Researcher: Which surface of the target does this binder cover? The target is a Zn-ribbon domain-containing OB-fold protein from Actinomycetota, possibly just one domain of it, and the binder is an 84-residue minibinder.

Target sequence: MMKMDDWREKQELLVMDGRIKVPYRWFAGEVGTRYLESLRDQGVFLGTRCPQCGIVYHIPRRNCPDCFEECSEWVELGREGTLESYTVVRKHHPQLSVLPLPYGYGIIKLDGADTGFLHLIGEFDEEDLAVGARVEAVFSDAREGNILDVKYFRPTGGVE

Starting binder sequence: GDDDDEEFLRDFFQQLHLRLTELLNLFGDPDEVFDVSIVFESPNGVERVDFRGSSKNLALRVLAAIQNAPEDFDYVRIVIRKHH

This is the structural model for those sequences.
Amino acid sequence: MMKMDDWREKQELLVMDGRIKVPYRWFAGEVGTRYLESLRDQGVFLGTRCPQCGIVYHIPRRNCPDCFEECSEWVELGREGTLESYTVVRKHHPQLSVLPLPYGYGIIKLDGADTGFLHLIGEFDEEDLAVGARVEAVFSDAREGNILDVKYFRPTGGVE
Amino acid sequence: GDDDDEEFLRDFFQQLHLRLTELLNLFGDPDEVFDVSIVFESPNGVERVDFRGSSKNLALRVLAAIQNAPEDFDYVRIVIRKHH
Repeated sequence: MMKMDDWREKQELLVMDGRIKVPYRWFAGEVGTRYLESLRDQGVFLGTRCPQCGIVYHIPRRNCPDCFEECSEWVELGREGTLESYTVVRKHHPQLSVLPLPYGYGIIKLDGADTGFLHLIGEFDEEDLAVGARVEAVFSDAREGNILDVKYFRPTGGVE
Repeated sequence: GDDDDEEFLRDFFQQLHLRLTELLNLFGDPDEVFDVSIVFESPNGVERVDFRGSSKNLALRVLAAIQNAPEDFDYVRIVIRKHH
């Protein structure tokens, strides 16, 4: 075990905790709140564009991580996208499984966005899943301002 | 109740999805390598999963590890660090 005086091992630490059986509180900030309200109220995916490099981020970011500029331009994105990578979940976990087996997780690049985001994949035959597959969002009828207001993405049958 | 369980799962998945997506956007180089440590606590003990992966597939590998968590876990901690 290296000593804690190695500065390289402390760089860009991401720490995430969750207590599963205690109510979990998350603060979205102004940008995240607008994003989740758009999903809840209008079924619209929003991104933000960096004014310097032009990258459209989804999920929207307040600041561009490359340019450090405020991403002040809001962009409406498509409900369809391209599957960039995926995995299929075949094992039930009593606390974590939110869809019937099998379901997937994918990195999905929405039309209009330059970045991918993570979400569930459902309603598929596994032969229809491939890198490059077209997918579309399936929205919940009972939305609460939560990322799961989009229940999952499903293949549309096209490959791009 | 049942509503509380559904709300709990929804909140956990919201945070997990959004944080992992932020990770994808924060680590712009898809070939950059990270060390990941995941600790699960349950009434019967502690389980730890450690792995090394590139930013390209890191989020999906974290999700896979979590899907194989002990069935009765009630706490999870995820730590991700750059590998130099």

Modeller: It covers a largely nonpolar sheet surface around target Y105, I107 and L118, using its two helices. Its third strand pairs with the target's L14 to I20 segment, and the loop before that strand meets target H93 to Q95. All the structures and effects on binding here are computed predictions, not measurements.

Researcher: The first trial is G28R/V33E/V79E. Binder V79 rests against target V15, while G28 and V33 have no lasting contact.

Modeller: This variant is predicted to bind more tightly and becomes the working design. R28 forms a salt bridge with target D66, and binder N25 gains a hydrogen bond to target T115. E33 makes no steady contact, and E79 still meets V15 but sits near the like charge of target E12. The salt bridge is a plausible source of the gain, though no replacement is isolated.

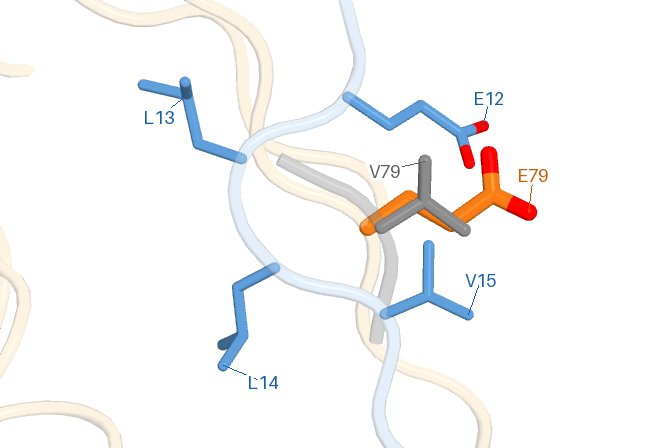
V79E beside target E12, L14 and V15, with the old side chain gray, the new one orange and target residues blue. Only one of the repeated predictions is pictured each time, with dashes for its possible hydrogen bonds; a bond that most other predictions lack is treated as absent in the text.

Researcher: What about Q15F/N25W? Binder Q15 touches target M16 and W26, and N25 lies against Y57 and hydrogen-bonds to T115.

Modeller: Predicted affinity is about the same, so the working design stays. F15 moves to target V22 and Y24, while W25 spreads over I55, Y57, P65 and T115. The added aromatic surface may only offset the lost hydrogen bond and several lost contacts with target M16.

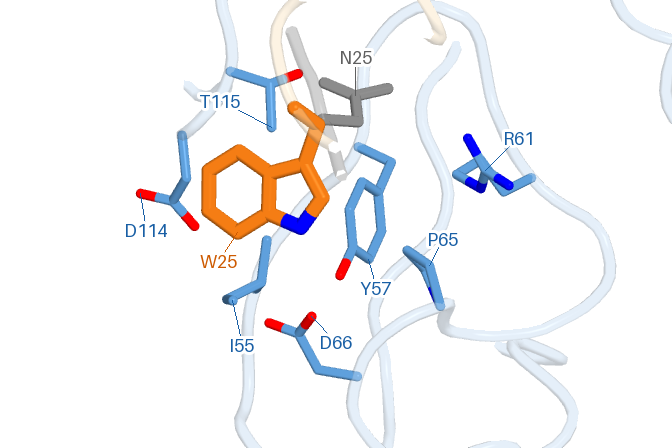
N25W among target I55, Y57, P65 and T115.

Researcher: Next is R19A/E71A. Binder R19 touches target L14, and E71 touches P94 and makes a backbone hydrogen bond to Q95.

Modeller: No real change in affinity is expected, and neither is kept. A19 meets target M16, and A71 still touches P94 without the bond to Q95. Binder E22 gains a salt bridge with target R61. Either the long side chains add little or the changes cancel.

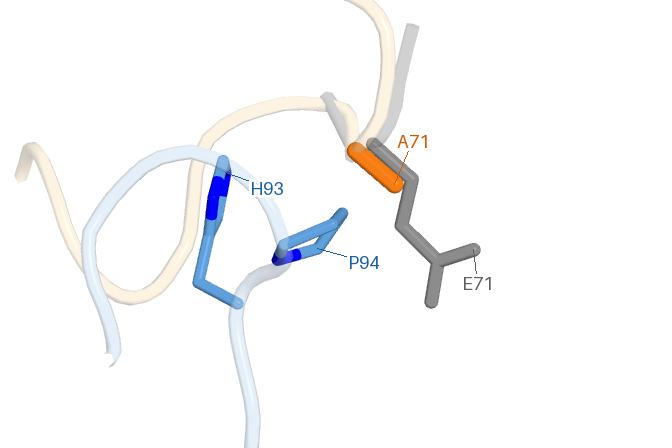
E71A next to target H93 and P94.

Researcher: And P70L, in the binder's loop? The proline's backbone hydrogen-bonds to target H93.

Modeller: That is predicted to bind much more weakly and is dropped. L70 only grazes target K91. Binder A69 also loses its bond to H93, and E71 loses hold of P94 and Q95. Proline restricts the backbone, so it probably holds this loop in the shape those contacts need.

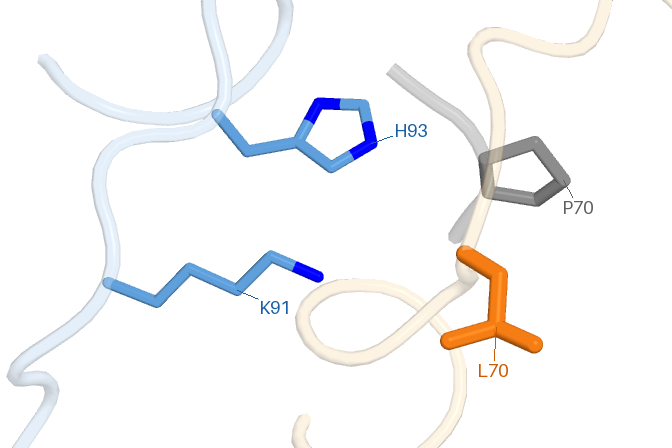
P70L near target K91 and H93.

Researcher: What does D5L do? Binder D5 just brushes target I20 and K21.

Modeller: It leaves predicted binding essentially unchanged, so D5 stays. L5 settles against target I20 and Q95, while binder F13 loses target V98. A contact this near the binder's tip may be too exposed to add much.

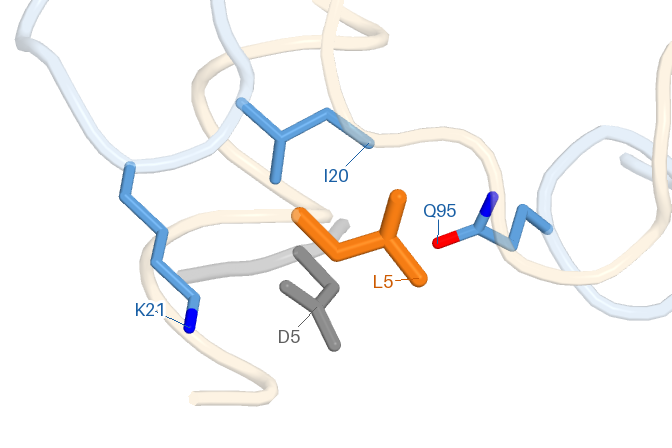
D5L with target I20, K21 and Q95.

Researcher: Now L60G/D74S. Binder L60 nestles against target S85, Y86, T87, Y105 and I107, and D74 pairs backbone to backbone with I20.

Modeller: The pair is expected to reduce affinity sharply and is set aside. The complex has no reliable predicted arrangement, so new contacts cannot be described. I suspect the glycine, which removes a well-surrounded side chain and tends to destabilize helices, whereas serine can still pair through its backbone. This trial cannot separate them, though.

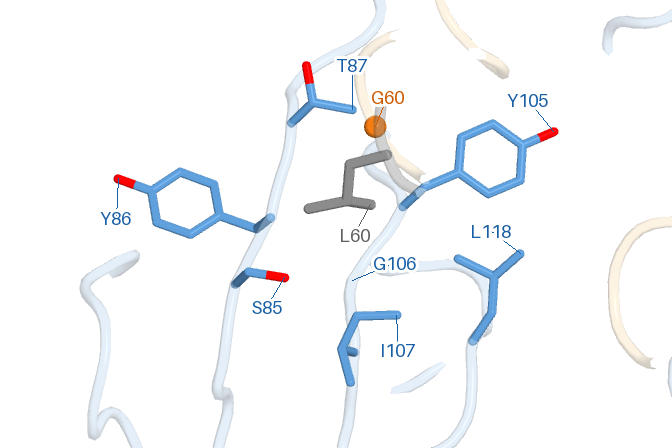
L60G facing target S85, Y86, T87, Y105 and I107.

Researcher: How does F8Y fare? Binder F8 lies along target G18, R19, I20 and Y24.

Modeller: It is expected to enhance affinity, and Y8 joins the working design. The ring shifts to target K21, V22 and P23. Binder L9 gains target V98 and F12 gains I20 and L96, although D74 loses its backbone bond to I20. The hydroxyl has no evident hydrogen-bond partner, so the benefit may come from reseating this end of the helix.

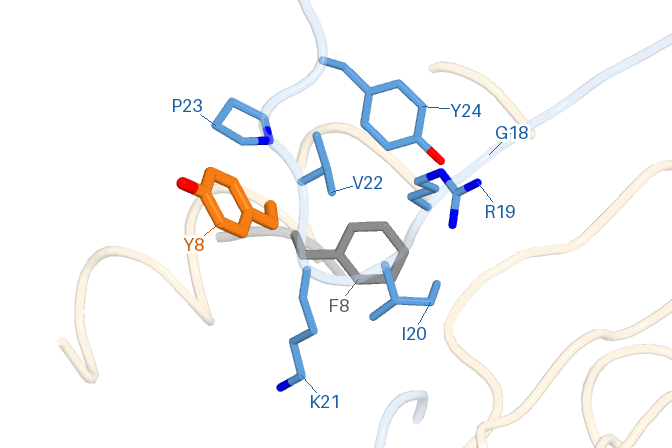
F8Y along the target segment from G18 to Y24.

Researcher: Then Q15N, where the binder's glutamine touches target M16 and Y24?

Modeller: Predicted binding holds level, and Q15 remains. N15 keeps both neighbours and adds a hydrogen bond to Y24, but binder L9, F12 and Q14 each lose a contact. An exposed hydrogen bond competes with water, which may explain the lack of gain.

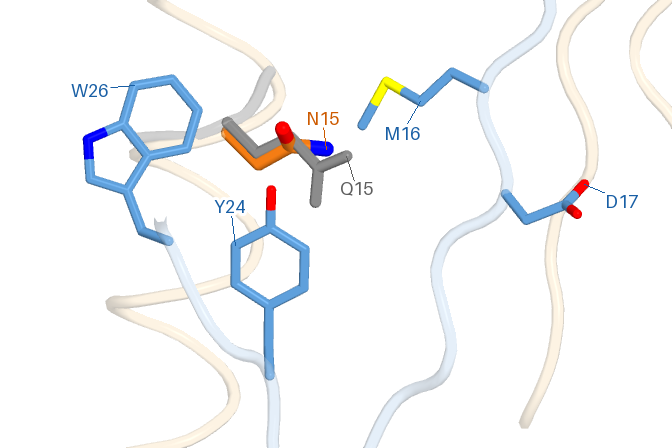
Q15N near target M16, Y24 and W26.

Researcher: Consider L16F/F34M/I80L. Binder L16 touches target M16, F34 has no steady partner, and I80 meets L14 through both backbone and side chain.

Modeller: This combination is predicted to bind more weakly, so it is not carried forward. F16 still touches target M16, and M34 has no steady partner either. L80 keeps the backbone bond but loses side-chain contact with L14, and binder Q67 loses a hydrogen bond to target Y103. Leucine suits strands less well than isoleucine, but the other replacements could equally disturb the binder's core.

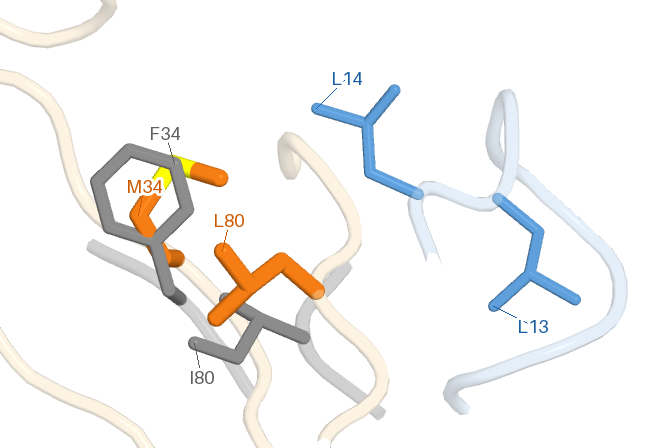
I80L and F34M beside target L13 and L14.

Researcher: What of H17M? Binder H17 leans on target Y105.

Modeller: With methionine the binder is predicted to bind more tightly, and this becomes the working design. M17 keeps Y105 and also reaches target L118 and H119. A flexible, nonpolar chain probably fills this hydrophobic spot better than a polar ring that must shed water to enter it.

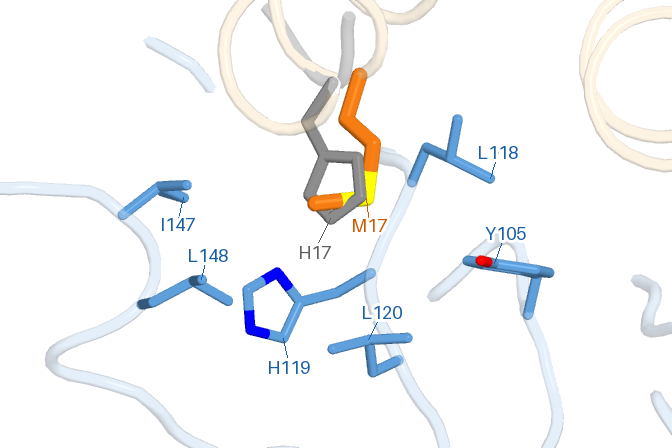
H17M among target Y105, L118, H119 and I147.

Researcher: And L63K? Binder L63, on the second helix, sits against target Y105 and L118.

Modeller: A large loss of affinity is expected, so leucine stays. K63 touches and hydrogen-bonds to Y105 but no longer meets L118. Burying a charge in this nonpolar patch likely costs far more than the hydrogen bond returns.

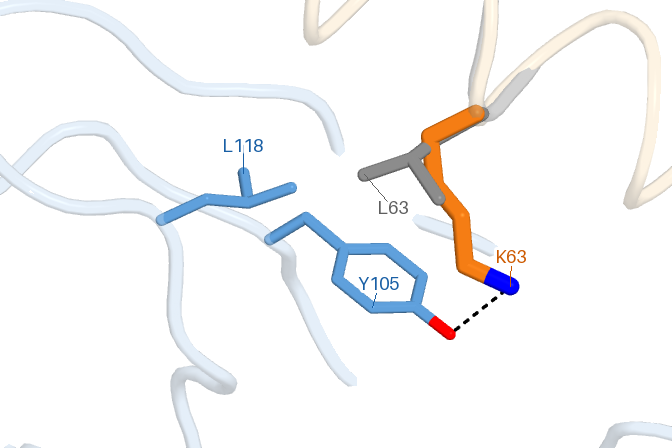
L63K against target Y105 and L118.

Researcher: Next, E6A/Q14A. Binder E6 has no lasting contact, and Q14 touches target N146 and I147.

Modeller: The predicted affinity hardly moves, and the working design is unchanged. A6 has no steady partner, while A14 touches target L148 instead. The glutamine seems dispensable here, perhaps because the small nonpolar contact compensates.

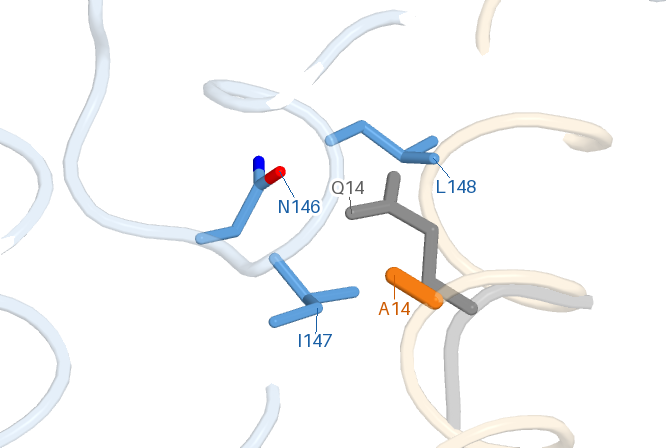
Q14A beside target N146, I147 and L148.

Researcher: What happens with L23V/N68E? Binder L23 contacts target L14, and N68 has no steady partner.

Modeller: Together they are expected to enhance affinity, and both enter the working design. V23 only skims L14, and E68 makes no lasting contact, so the replaced residues do not explain the gain directly. Binder F13 gains target L120 and L148, and L24 gains F117, which might reflect a resettled first helix. Those contacts also appear with L63K, however, so they are no guarantee.

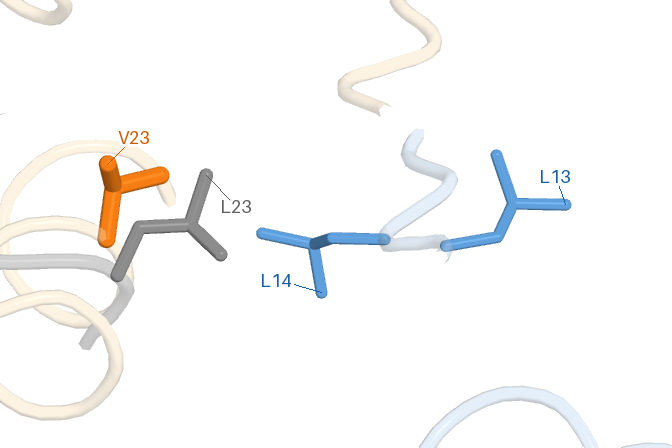
L23V near target L13 and L14.

Researcher: Now Q67M. Binder Q67 hydrogen-bonds to the backbone of target K91.

Modeller: This replacement is expected to reduce affinity and is left out. M67 lies against target V89, L96 and Y105 but cannot make that hydrogen bond. Neighbouring binder I66 also loses its backbone bond to target H93 and its contact with L96. The glutamine probably helps fix the helix end against the target's loop, which nonpolar contact does not make up for.

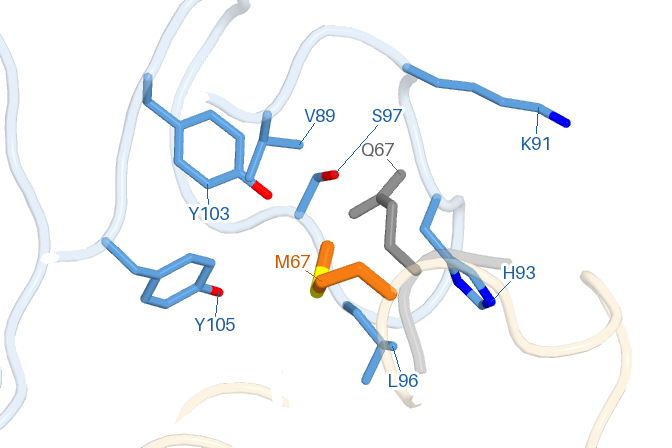
Q67M among target V89, K91, H93, L96 and Y105.

Researcher: How about Q15N/L26R/P30K? Binder Q15 now touches target W26, L26 touches P65, and P30 has no lasting contact.

Modeller: Binding is predicted to be much as before, so none is adopted. N15 meets target M16 and Y24, R26 forms a salt bridge with target E12, and K30 finds no steady partner. Binder F13 loses target L120 and L148, which may cancel any benefit from the bridge.

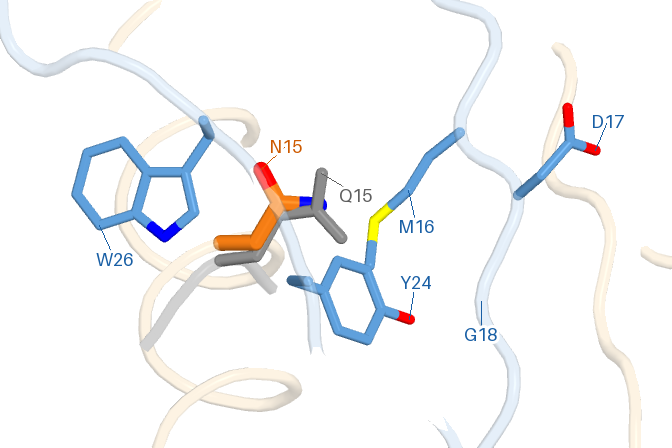
Q15N with target M16, Y24 and W26.

Researcher: And L26R alone, replacing the binder leucine that touches target P65?

Modeller: It makes no appreciable difference to predicted affinity, and L26 stays. This time R26 only brushes target R61 and P65, with no bridge to E12. An arginine that points different ways in related designs suggests a tolerant position at the rim.

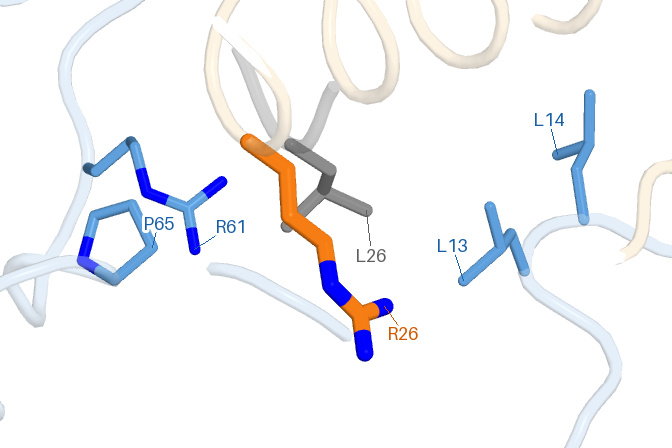
L26R near target L14, R61 and P65.

Researcher: What about D5F/N25L? Binder D5 grazes target K21, while N25 touches Y57 and R61 and hydrogen-bonds to T115.

Modeller: The expected affinity is about equal, so the working design stands. F5 rests on K21, and L25 contacts Y57, R61 and T115 without the hydrogen bond. As with the earlier replacements at these positions, extra nonpolar surface seems to bring no net benefit.

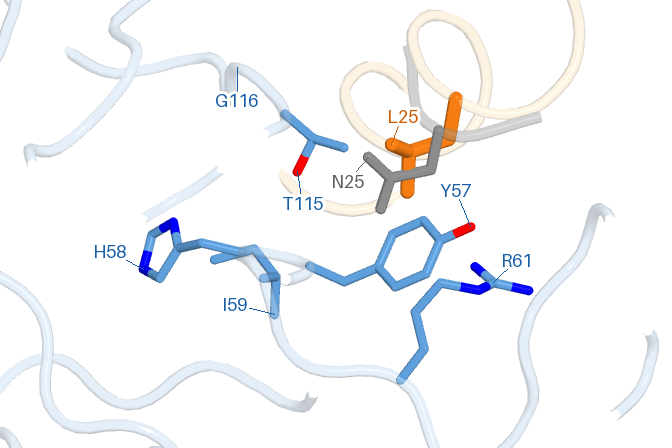
N25L beside target Y57, R61 and T115.

Researcher: Which design comes out best overall?

Modeller: The one carrying F8Y/H17M/L23V/G28R/V33E/N68E/V79E. It is predicted to bind much more tightly than the start, and its modelled interface is a confident one.

Final binder sequence: GDDDDEEYLRDFFQQLMLRLTEVLNLFRDPDEEFDVSIVFESPNGVERVDFRGSSKNLALRVLAAIQEAPEDFDYVRIEIRKHH

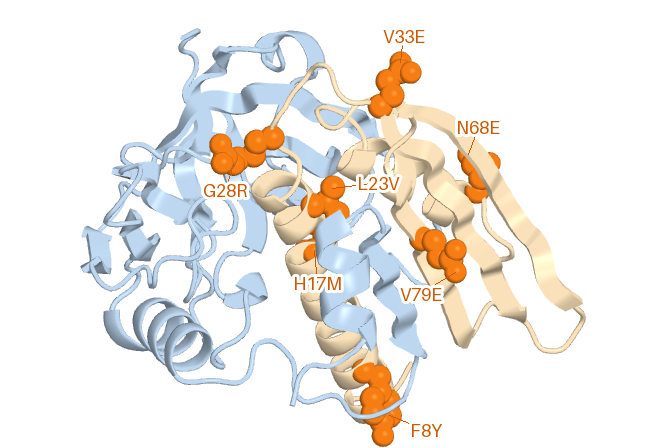
The whole final complex, with the target pale blue, the binder pale orange and side chains that differ from the start as orange spheres.

Researcher: So what does this target want from a binder?

Modeller: The predictions favor nonpolar side chains over target Y105, I107 and L118: methionine at binder 17, leucine at 63 and probably at 60, with F13, L20 and L24 around them. At binder 8 they prefer tyrosine to phenylalanine, beside target K21 to P23.

Along the target's K91 to Q95 loop, they favor backbone hydrogen bonds, supported by glutamine at binder 67 and proline at 70. The final model also retains the pairing of binder D74, V76, I78 and I80 with the target's strand. Arginine at binder 28 complements target D66, though it and the replacements at 23, 33, 68 and 79 are supported only in combination.

The predictions argue against a charge at binder 63, against replacing P70 with leucine or Q67 with methionine, and against the combinations L60G/D74S and L16F/F34M/I80L. Binder positions 5, 14, 15, 25 and 26 accept the replacements tried with little predicted change, so an added contact there is not in itself a reason to expect tighter binding.